User: The target is the sigma subunit of an AP complex, an adaptor that sorts membrane cargo in eukaryotes. Where does my 64-residue minibinder sit on it?

Target: MVLQYILVQNRQGKTRLAKWYNAYSDTEKIKLMGEVHRLVAARDQRYQSNFVELGNYKVIYRRYAGLFFCIVVDESDNELFYLEAIHLFVEVLDTFFGNVCELDLVFNFYKVYAILDEVFLAGELEETSKKVVLARLEEIDKAS

Starting binder: SRREQLEEFYREAKEELEVLKAELEELRASGEKDEYVEEKIEDIEELIEQYQKMVERAEEMLAQ

Folding the sequences together gives this model.
């Protein structure tokens, strides 16, 4: 499976969202979260690639609202595809919450995970239409 | 509890805001005037604004 996990972390390295598409132990998860933070937090974001290697994996990331949105994949030629997936996820969050920030991730984590699952399912990009994702989220709110 | 999580978040966000303000002061005090330093200052100023708004939102939620 290409998609290994998705992390959203703040500047201090605290993980606000984690979705794991492979079986990892709790010890491995803690280690991976720390390694991703060390790789992305120090990088100059002005003119740098949004791709960094982590062993045999690639970390695709973007910074939004003081958060690092990270997608970790095994070897892939589709880095731009995953960057666009991050952009879609952030746009949906922004529309849903109205200028999404770290507080929204903490306080409304169930809705954030629902949005994530509408965009990504079982390690694959599930939906690429912002309009369709938002319509599905509205129905989830009604059912909850 | 949900309130305890919000209080912890608020405390942590305020601490990070102070870290960002200190970083900004260090950059300004360095006396460096090149384009790279100016862009870093603008980035930190934007982060400070974002954290200020988030702290205010957390305060409003705690007051409820």
């Amino acid at each position: 499976m290409v998609l290994q996990y998705i992390l959203v972390q703040n500047r201090q390295g605290k993980t606000r969202l984690a979705k794991w598409y492979n079986a990892y132990s709790d010890t491995e998860k803690i280690k991976l979260m720390g390694e991703v933070h060390r790789l992305v937090a120090a990088r100059d974001q002005r003119y740098q690639s949004n791709f960094v290697e982590l062993g045999n994996y690639k970390v695709i990331y973007r910074r939004y609202a003081g958060l690092f949105f990270c997608i970790v994949v095994d070897e892939s030629d589709n880095e731009l595809f995953y960057l666009e997936a991050i952009h879609l996820f952030v746009e949906v969050l922004d529309t849903f919450f109205g200028n999404v920030c770290e507080l929204d991730l903490v306080f409304n984590f169930y809705k954030v995970y629902a949005i994530l699952d509408e965009v990504f399912l079982a390690g694959e990009l599930e939906e690429t239409s912002k309009k369709v994702v938002l319509a599905r989220l509205e129905e989830i709110d009604k059912a909850s | 509890s949900r309130r305890e999580q919000l209080e912890e978040f608020y405390r942590e966000a305020k601490e990070e805001l102070e870290v960002l303000k200190a970083e900004l002061e260090e950059l300004r005090a360095s006396g460096e005037k090149d384009e790279y330093v100016e862009e870093k200052i603008e980035d930190i100023e934007e982060l400070i604004e974002q954290y200020q708004k988030m702290v205010e939102r957390a305060e409003e939620m705690l007051a409820q």

Reply: Its two helices cover a site with a hydrophobic patch (target Leu103, Val106 and Phe107) and several basic side chains (target Arg11, Lys14, Arg16 and Arg46). All structures and outcomes here are computed predictions, with nothing measured. Each variant is built on, and compared with, the best design so far, the incumbent.

User: What does Phe9Trp + Met54Pro + Ala58Ser do?

Reply: It ranks far worse. In the incumbent, binder Phe9 rests against target Arg16, Glu102, Leu103 and Val106, Met54 lies on target Cys101, Glu102 and Leu103, and Ala58 grazes that same leucine. The variant cannot be placed reliably. Proline probably disrupts helix 2, but the three effects cannot be separated.

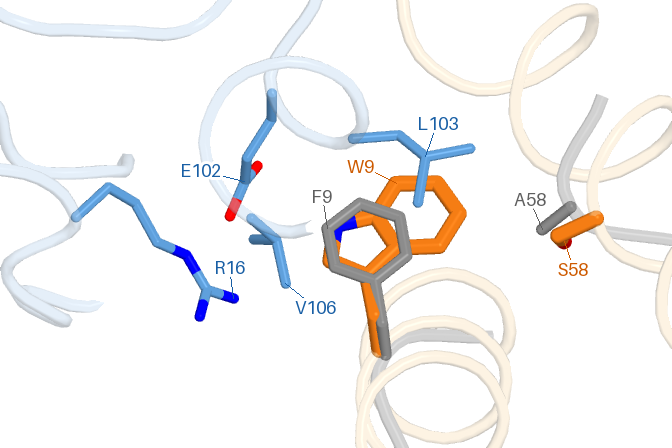
Phe9Trp and Ala58Ser near target Arg16, Glu102, Leu103 and Val106, with old side chains gray, new ones orange and target residues blue. Each close-up shows one of several predicted models, with close polar atoms joined by dashes; the text counts only contacts that most of the models share.

User: How about Arg2Leu?

Reply: This is predicted to be harmless, with no gain, so the incumbent stays. At the start of helix 1, arginine lies against target Phe107 and hydrogen-bonds to its backbone. Leucine keeps only the packing, which suggests the hydrogen bond is dispensable.

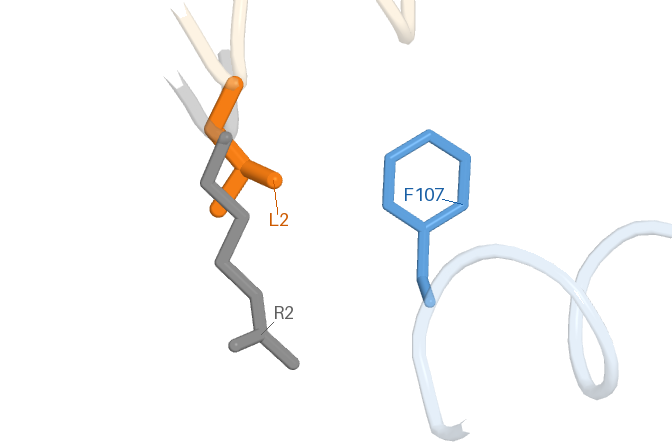
Arg2Leu beside target Phe107.

User: And Glu35Thr?

Reply: The variant ranks about the same and is not kept. This helix 2 glutamate has no steady partner on the target, and threonine only brushes target Arg46. A salt bridge appears between binder Asp43 and target Arg63, without evident benefit.

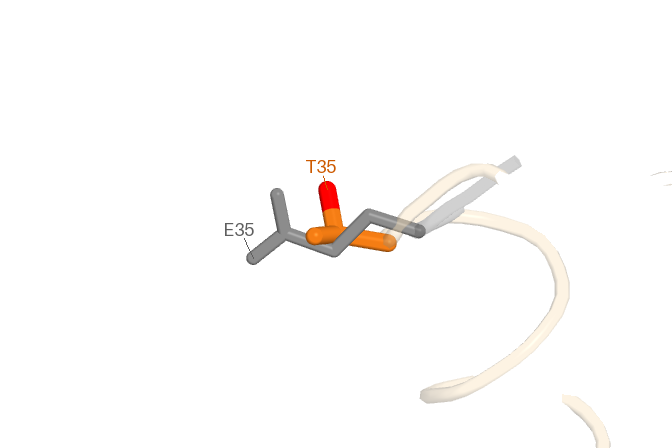
Glu35Thr, with no target residue near enough to draw.

User: What happens with Leu6Phe + Glu16Tyr + Met54Leu?

Reply: It is expected to be a far weaker binder. Before the change, Leu6 grazes target Leu103, Glu16 forms a salt bridge with target Arg11 and a hydrogen bond with target Gln12, and Met54 covers target Cys101 through Leu103. Afterward there is no dependable binding arrangement. The added rings or the branched leucine may fit poorly, but no single mutation can be blamed.

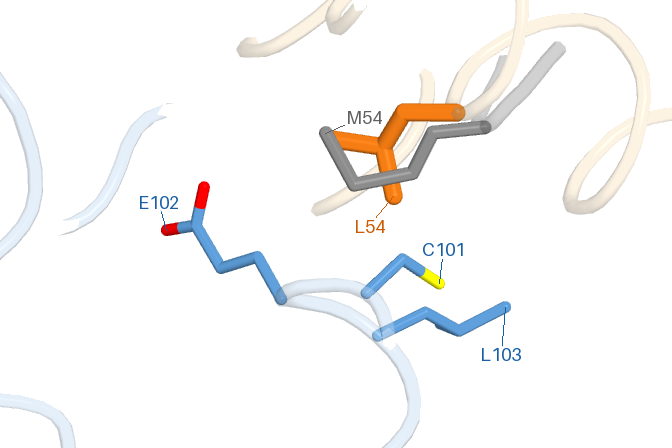
Met54Leu beside target Cys101, Glu102 and Leu103.

User: What about Tyr36Glu?

Reply: It ranks about level with the incumbent, which stays. From helix 2, tyrosine leans on target Asp44 and Arg46, while glutamate touches only the arginine. Binder Asp43 again pairs with target Arg63. The aromatic ring seems optional here.

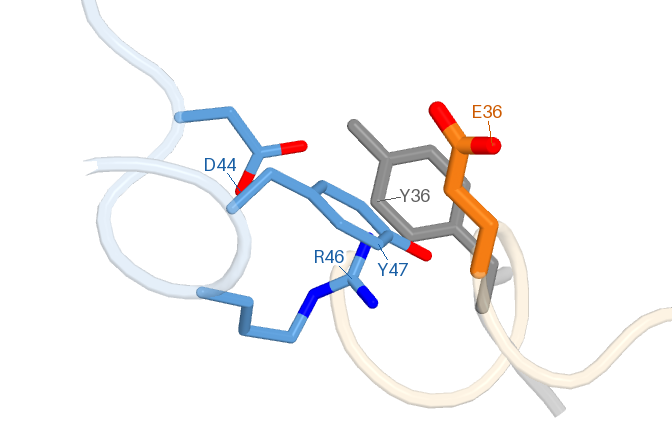
Tyr36Glu near target Asp44, Arg46 and Tyr47.

User: How does Glu16Pro fare?

Reply: This mutation is predicted to be very harmful. Glutamate engages target Arg11 and Gln12, whereas the proline variant has no credible position on the target. Proline lacks the backbone amide hydrogen that a helix relies on, so it likely distorts the middle of helix 1.

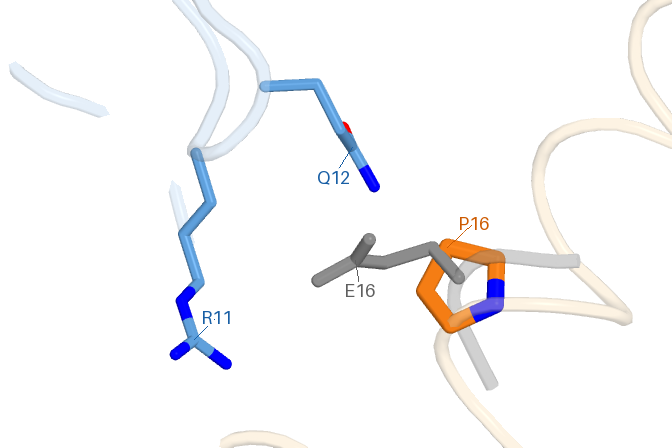
Glu16Pro beside target Arg11 and Gln12.

User: And Phe9Trp + Glu39Asn + Met54Asn?

Reply: That variant ranks far lower. Tryptophan keeps most of the phenylalanine's partners but exchanges target Arg16 for Phe107. Binder Asn39 makes a hydrogen bond to target Arg46 in place of a salt bridge, and Asn54 keeps target Cys101 while losing Glu102 and Leu103.

Helix 2 gains salt bridges to target Arg46 and Arg63, but binder Glu8 and Tyr36 lose their contacts. The binder may be shifting into a poorer fit, though the responsible mutation is unclear.

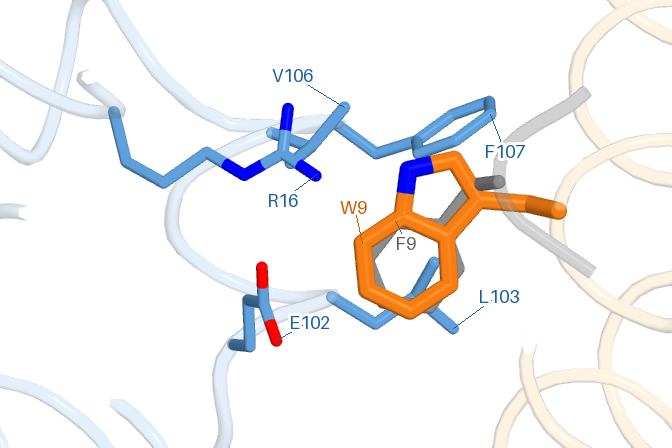
Phe9Trp among target Arg16, Glu102, Leu103, Val106 and Phe107.

User: What does Glu25Ala do?

Reply: The ranking is essentially unchanged, and the starting design remains the incumbent. Neither side chain at this helix 1 position contacts the target steadily, which probably explains the indifference. The bridge from binder Asp43 to target Arg63 appears here too.

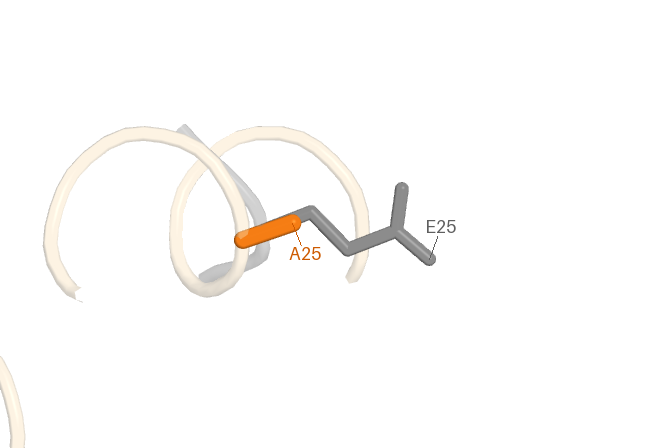
Glu25Ala, with no target residue close enough to show.

User: How about Met61Leu?

Reply: It ranks better and becomes the incumbent. Near the end of helix 2, methionine rests on target Leu103, whereas leucine rests on target Phe107. Elsewhere, binder Tyr51 gains a hydrogen bond to target Glu102, and binder Tyr36 loses touch with target Asp44. Leucine favors helices and is less flexible than methionine, so it may seat this end more firmly on the hydrophobic patch.

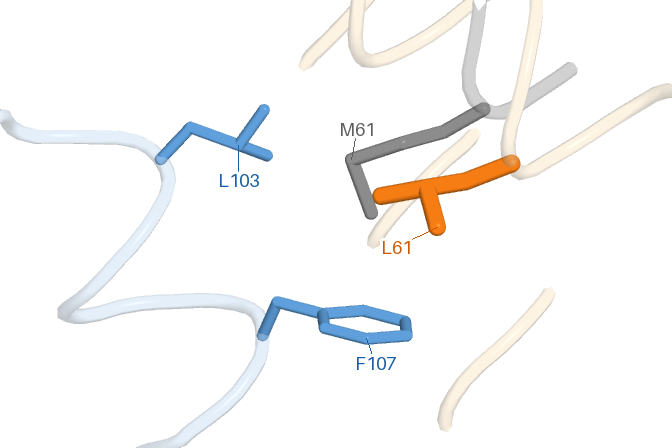
Met61Leu beside target Leu103 and Phe107.

User: With Leu61 carried forward, what does Phe9Lys + Val19Ala + Leu61Phe do?

Reply: Together they are predicted to be very harmful. In the incumbent, Phe9 sits on target Glu102, Leu103 and Val106, Val19 skims target Arg11, and Leu61 meets target Phe107. No trustworthy complex emerges for the variant. A charge pushed into the hydrophobic patch is a plausible cause, though the other mutations may contribute.

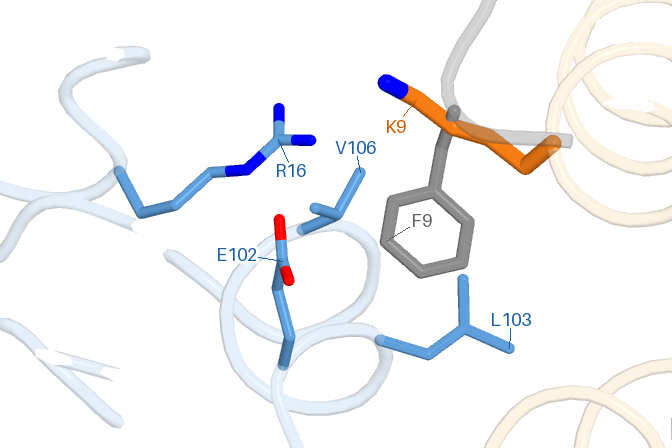
Phe9Lys near target Arg16, Glu102, Leu103 and Val106.

User: And Phe9Lys + Glu16Lys + Glu23Arg?

Reply: A far weaker binder is expected. The mutations remove the Phe9 ring from the patch and reverse the charge of two glutamates that pair with target Arg11. The variant's placement is too uncertain to assign contacts. Lost packing and repulsion from that arginine could both matter.

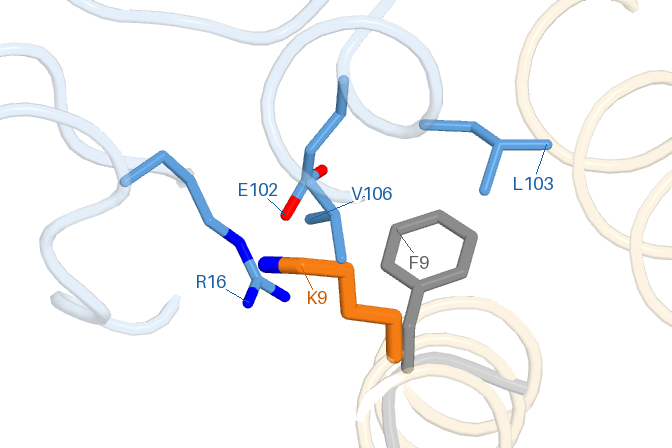
Phe9Lys, with the variant laid onto the incumbent's pose, near target Arg16, Glu102, Leu103 and Val106.

User: What happens with Glu16Asp + Leu20Thr + Asp43Leu?

Reply: It ranks far worse. The shorter Asp16 still touches target Gln12 but loses the hydrogen bond to it and the salt bridge to target Arg11. Binder position 20 grazes that arginine either way. Leu43 lies against target Gln45 and Arg63, where aspartate only brushes the glutamine.

Despite added packing elsewhere, binder Glu8, Glu12 and Tyr51 lose polar links to target Lys14, Arg16 and Glu102, respectively. These losses may explain the drop, but no mutation is isolated.

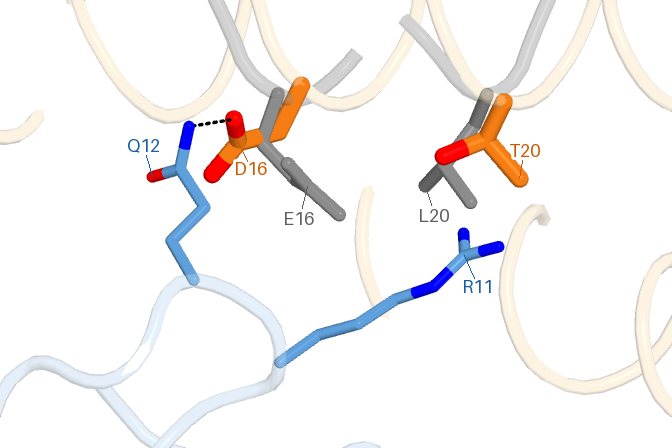
Glu16Asp and Leu20Thr near target Arg11 and Gln12.

User: How does Gln50Phe fare?

Reply: This one ranks lower. Both side chains reach from helix 2 to target Ala65, so the ring finds no new partner. Binder Gln5 and Glu39 gain contacts, but binder Tyr36, Tyr51 and Leu61 lose theirs with target Arg46, Glu102 and Phe107, respectively. The extra bulk may nudge the helix out of place.

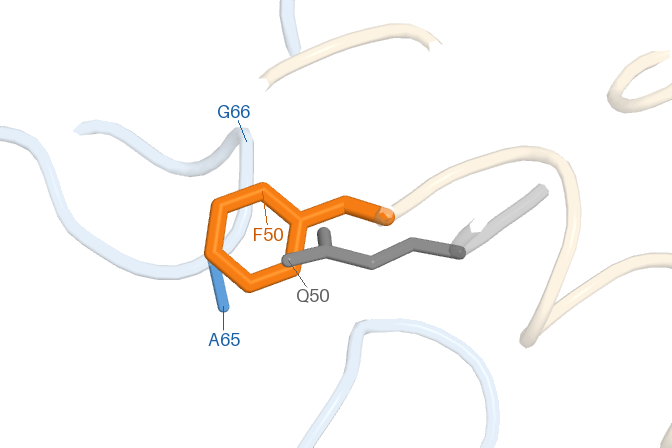
Gln50Phe beside target Ala65 and Gly66.

User: What about Phe9Leu?

Reply: It is predicted to be very harmful. Leucine keeps target Leu103 and Val106 but trades Glu102 for Phe107. Some packing appears elsewhere, while binder Glu16 lets go of target Gln12 and binder Tyr51 of target Glu102. Hydrophobicity alone seems insufficient at position 9, where the size and flat shape of the ring probably matter.

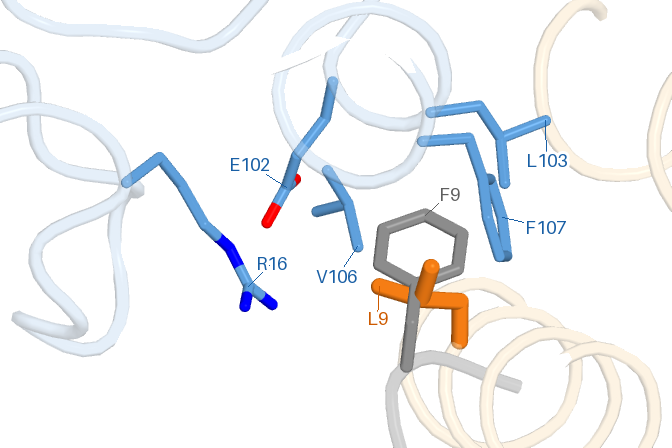
Phe9Leu among target Arg16, Glu102, Leu103, Val106 and Phe107.

User: And Phe9Met?

Reply: The variant is expected to be a weaker binder. Methionine retains target Glu102, Leu103 and Val106 and adds Phe107, so its own contacts do not explain the decline. Binder Glu12 and Glu23 lose their salt bridges to target Arg16 and Arg11, perhaps because a flexible chain positions helix 1 less well than a rigid ring.

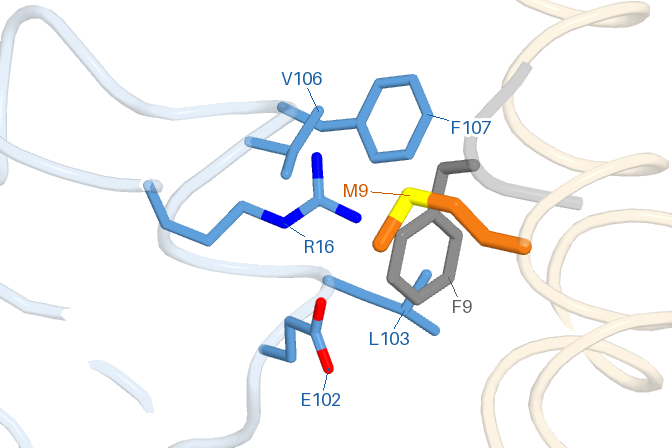
Phe9Met among target Arg16, Glu102, Leu103, Val106 and Phe107.

User: What does Arg2Leu + Glu16Leu + Met54Gln do?

Reply: It ranks higher and becomes the incumbent. Leu2 lies against target Phe107, as arginine does. Leu16 stays against target Gln12 but gives up the hydrogen bond there and the salt bridge to target Arg11. Gln54 keeps methionine's packing with target Cys101 and Leu103 and adds hydrogen bonds to the backbone of target Glu102 and Leu103.

An amide can satisfy backbone groups that methionine cannot, making Gln54 a plausible contributor. Still, the mutations arrive together, and only Arg2Leu appears alone, with little effect on the starting design.

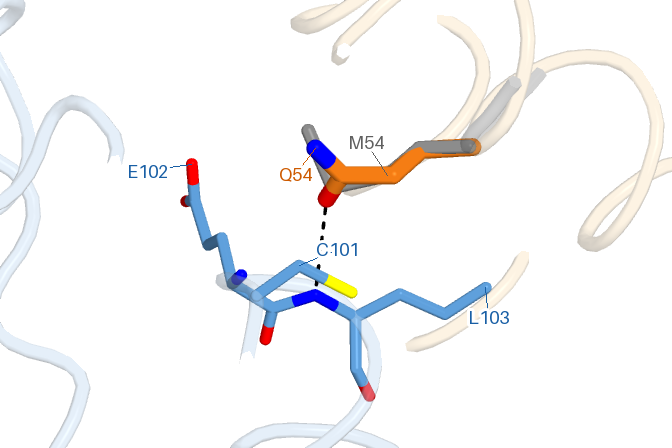
Met54Gln beside target Cys101, Glu102 and Leu103.

User: Which design is best overall?

Reply: The one carrying Arg2Leu + Glu16Leu + Met54Gln + Met61Leu. It ranks far better than the start, and its interface is predicted with confidence.

Final binder: SLREQLEEFYREAKELLEVLKAELEELRASGEKDEYVEEKIEDIEELIEQYQKQVERAEELLAQ

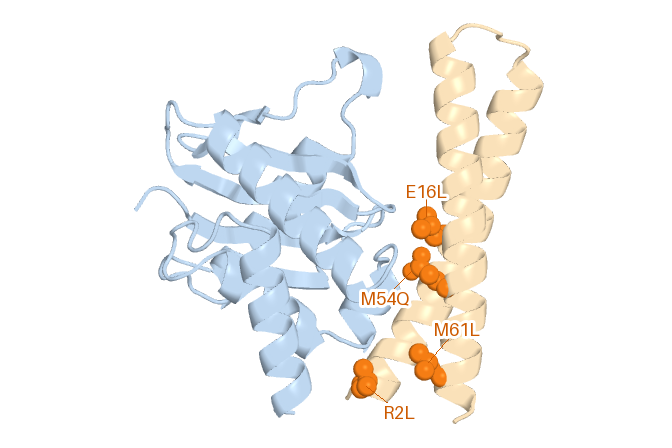
The final complex, with the target pale blue, the binder pale orange and side chains that differ from the start as orange spheres.

User: What does this target want from a binder?

Reply: The predictions favor well-fitted nonpolar side chains on the hydrophobic patch: phenylalanine at binder position 9 against target Glu102 and Leu103, and leucines at 2, 6 and 61 around target Phe107. Only Met61Leu is predicted to help as a lone mutation. Beside the patch, the best design uses hydrogen bonds, from binder Gln54 to the target backbone and from binder Tyr51 to target Glu102.

Binder Glu8, Glu12 and Glu23 pair with the basic target residues Lys14, Arg16 and Arg11, respectively, while position 16 can be leucine, at least alongside the other final mutations. Binder Tyr36 and Asp43 meet the target stretch from Asp44 to Arg46, although the tyrosine appears replaceable.

The predictions argue against replacing Phe9, even with leucine or methionine, against proline within the helices, and against phenylalanine at binder position 50. More tentatively, since the evidence comes from combined mutations, they disfavor positive charges facing target Arg11.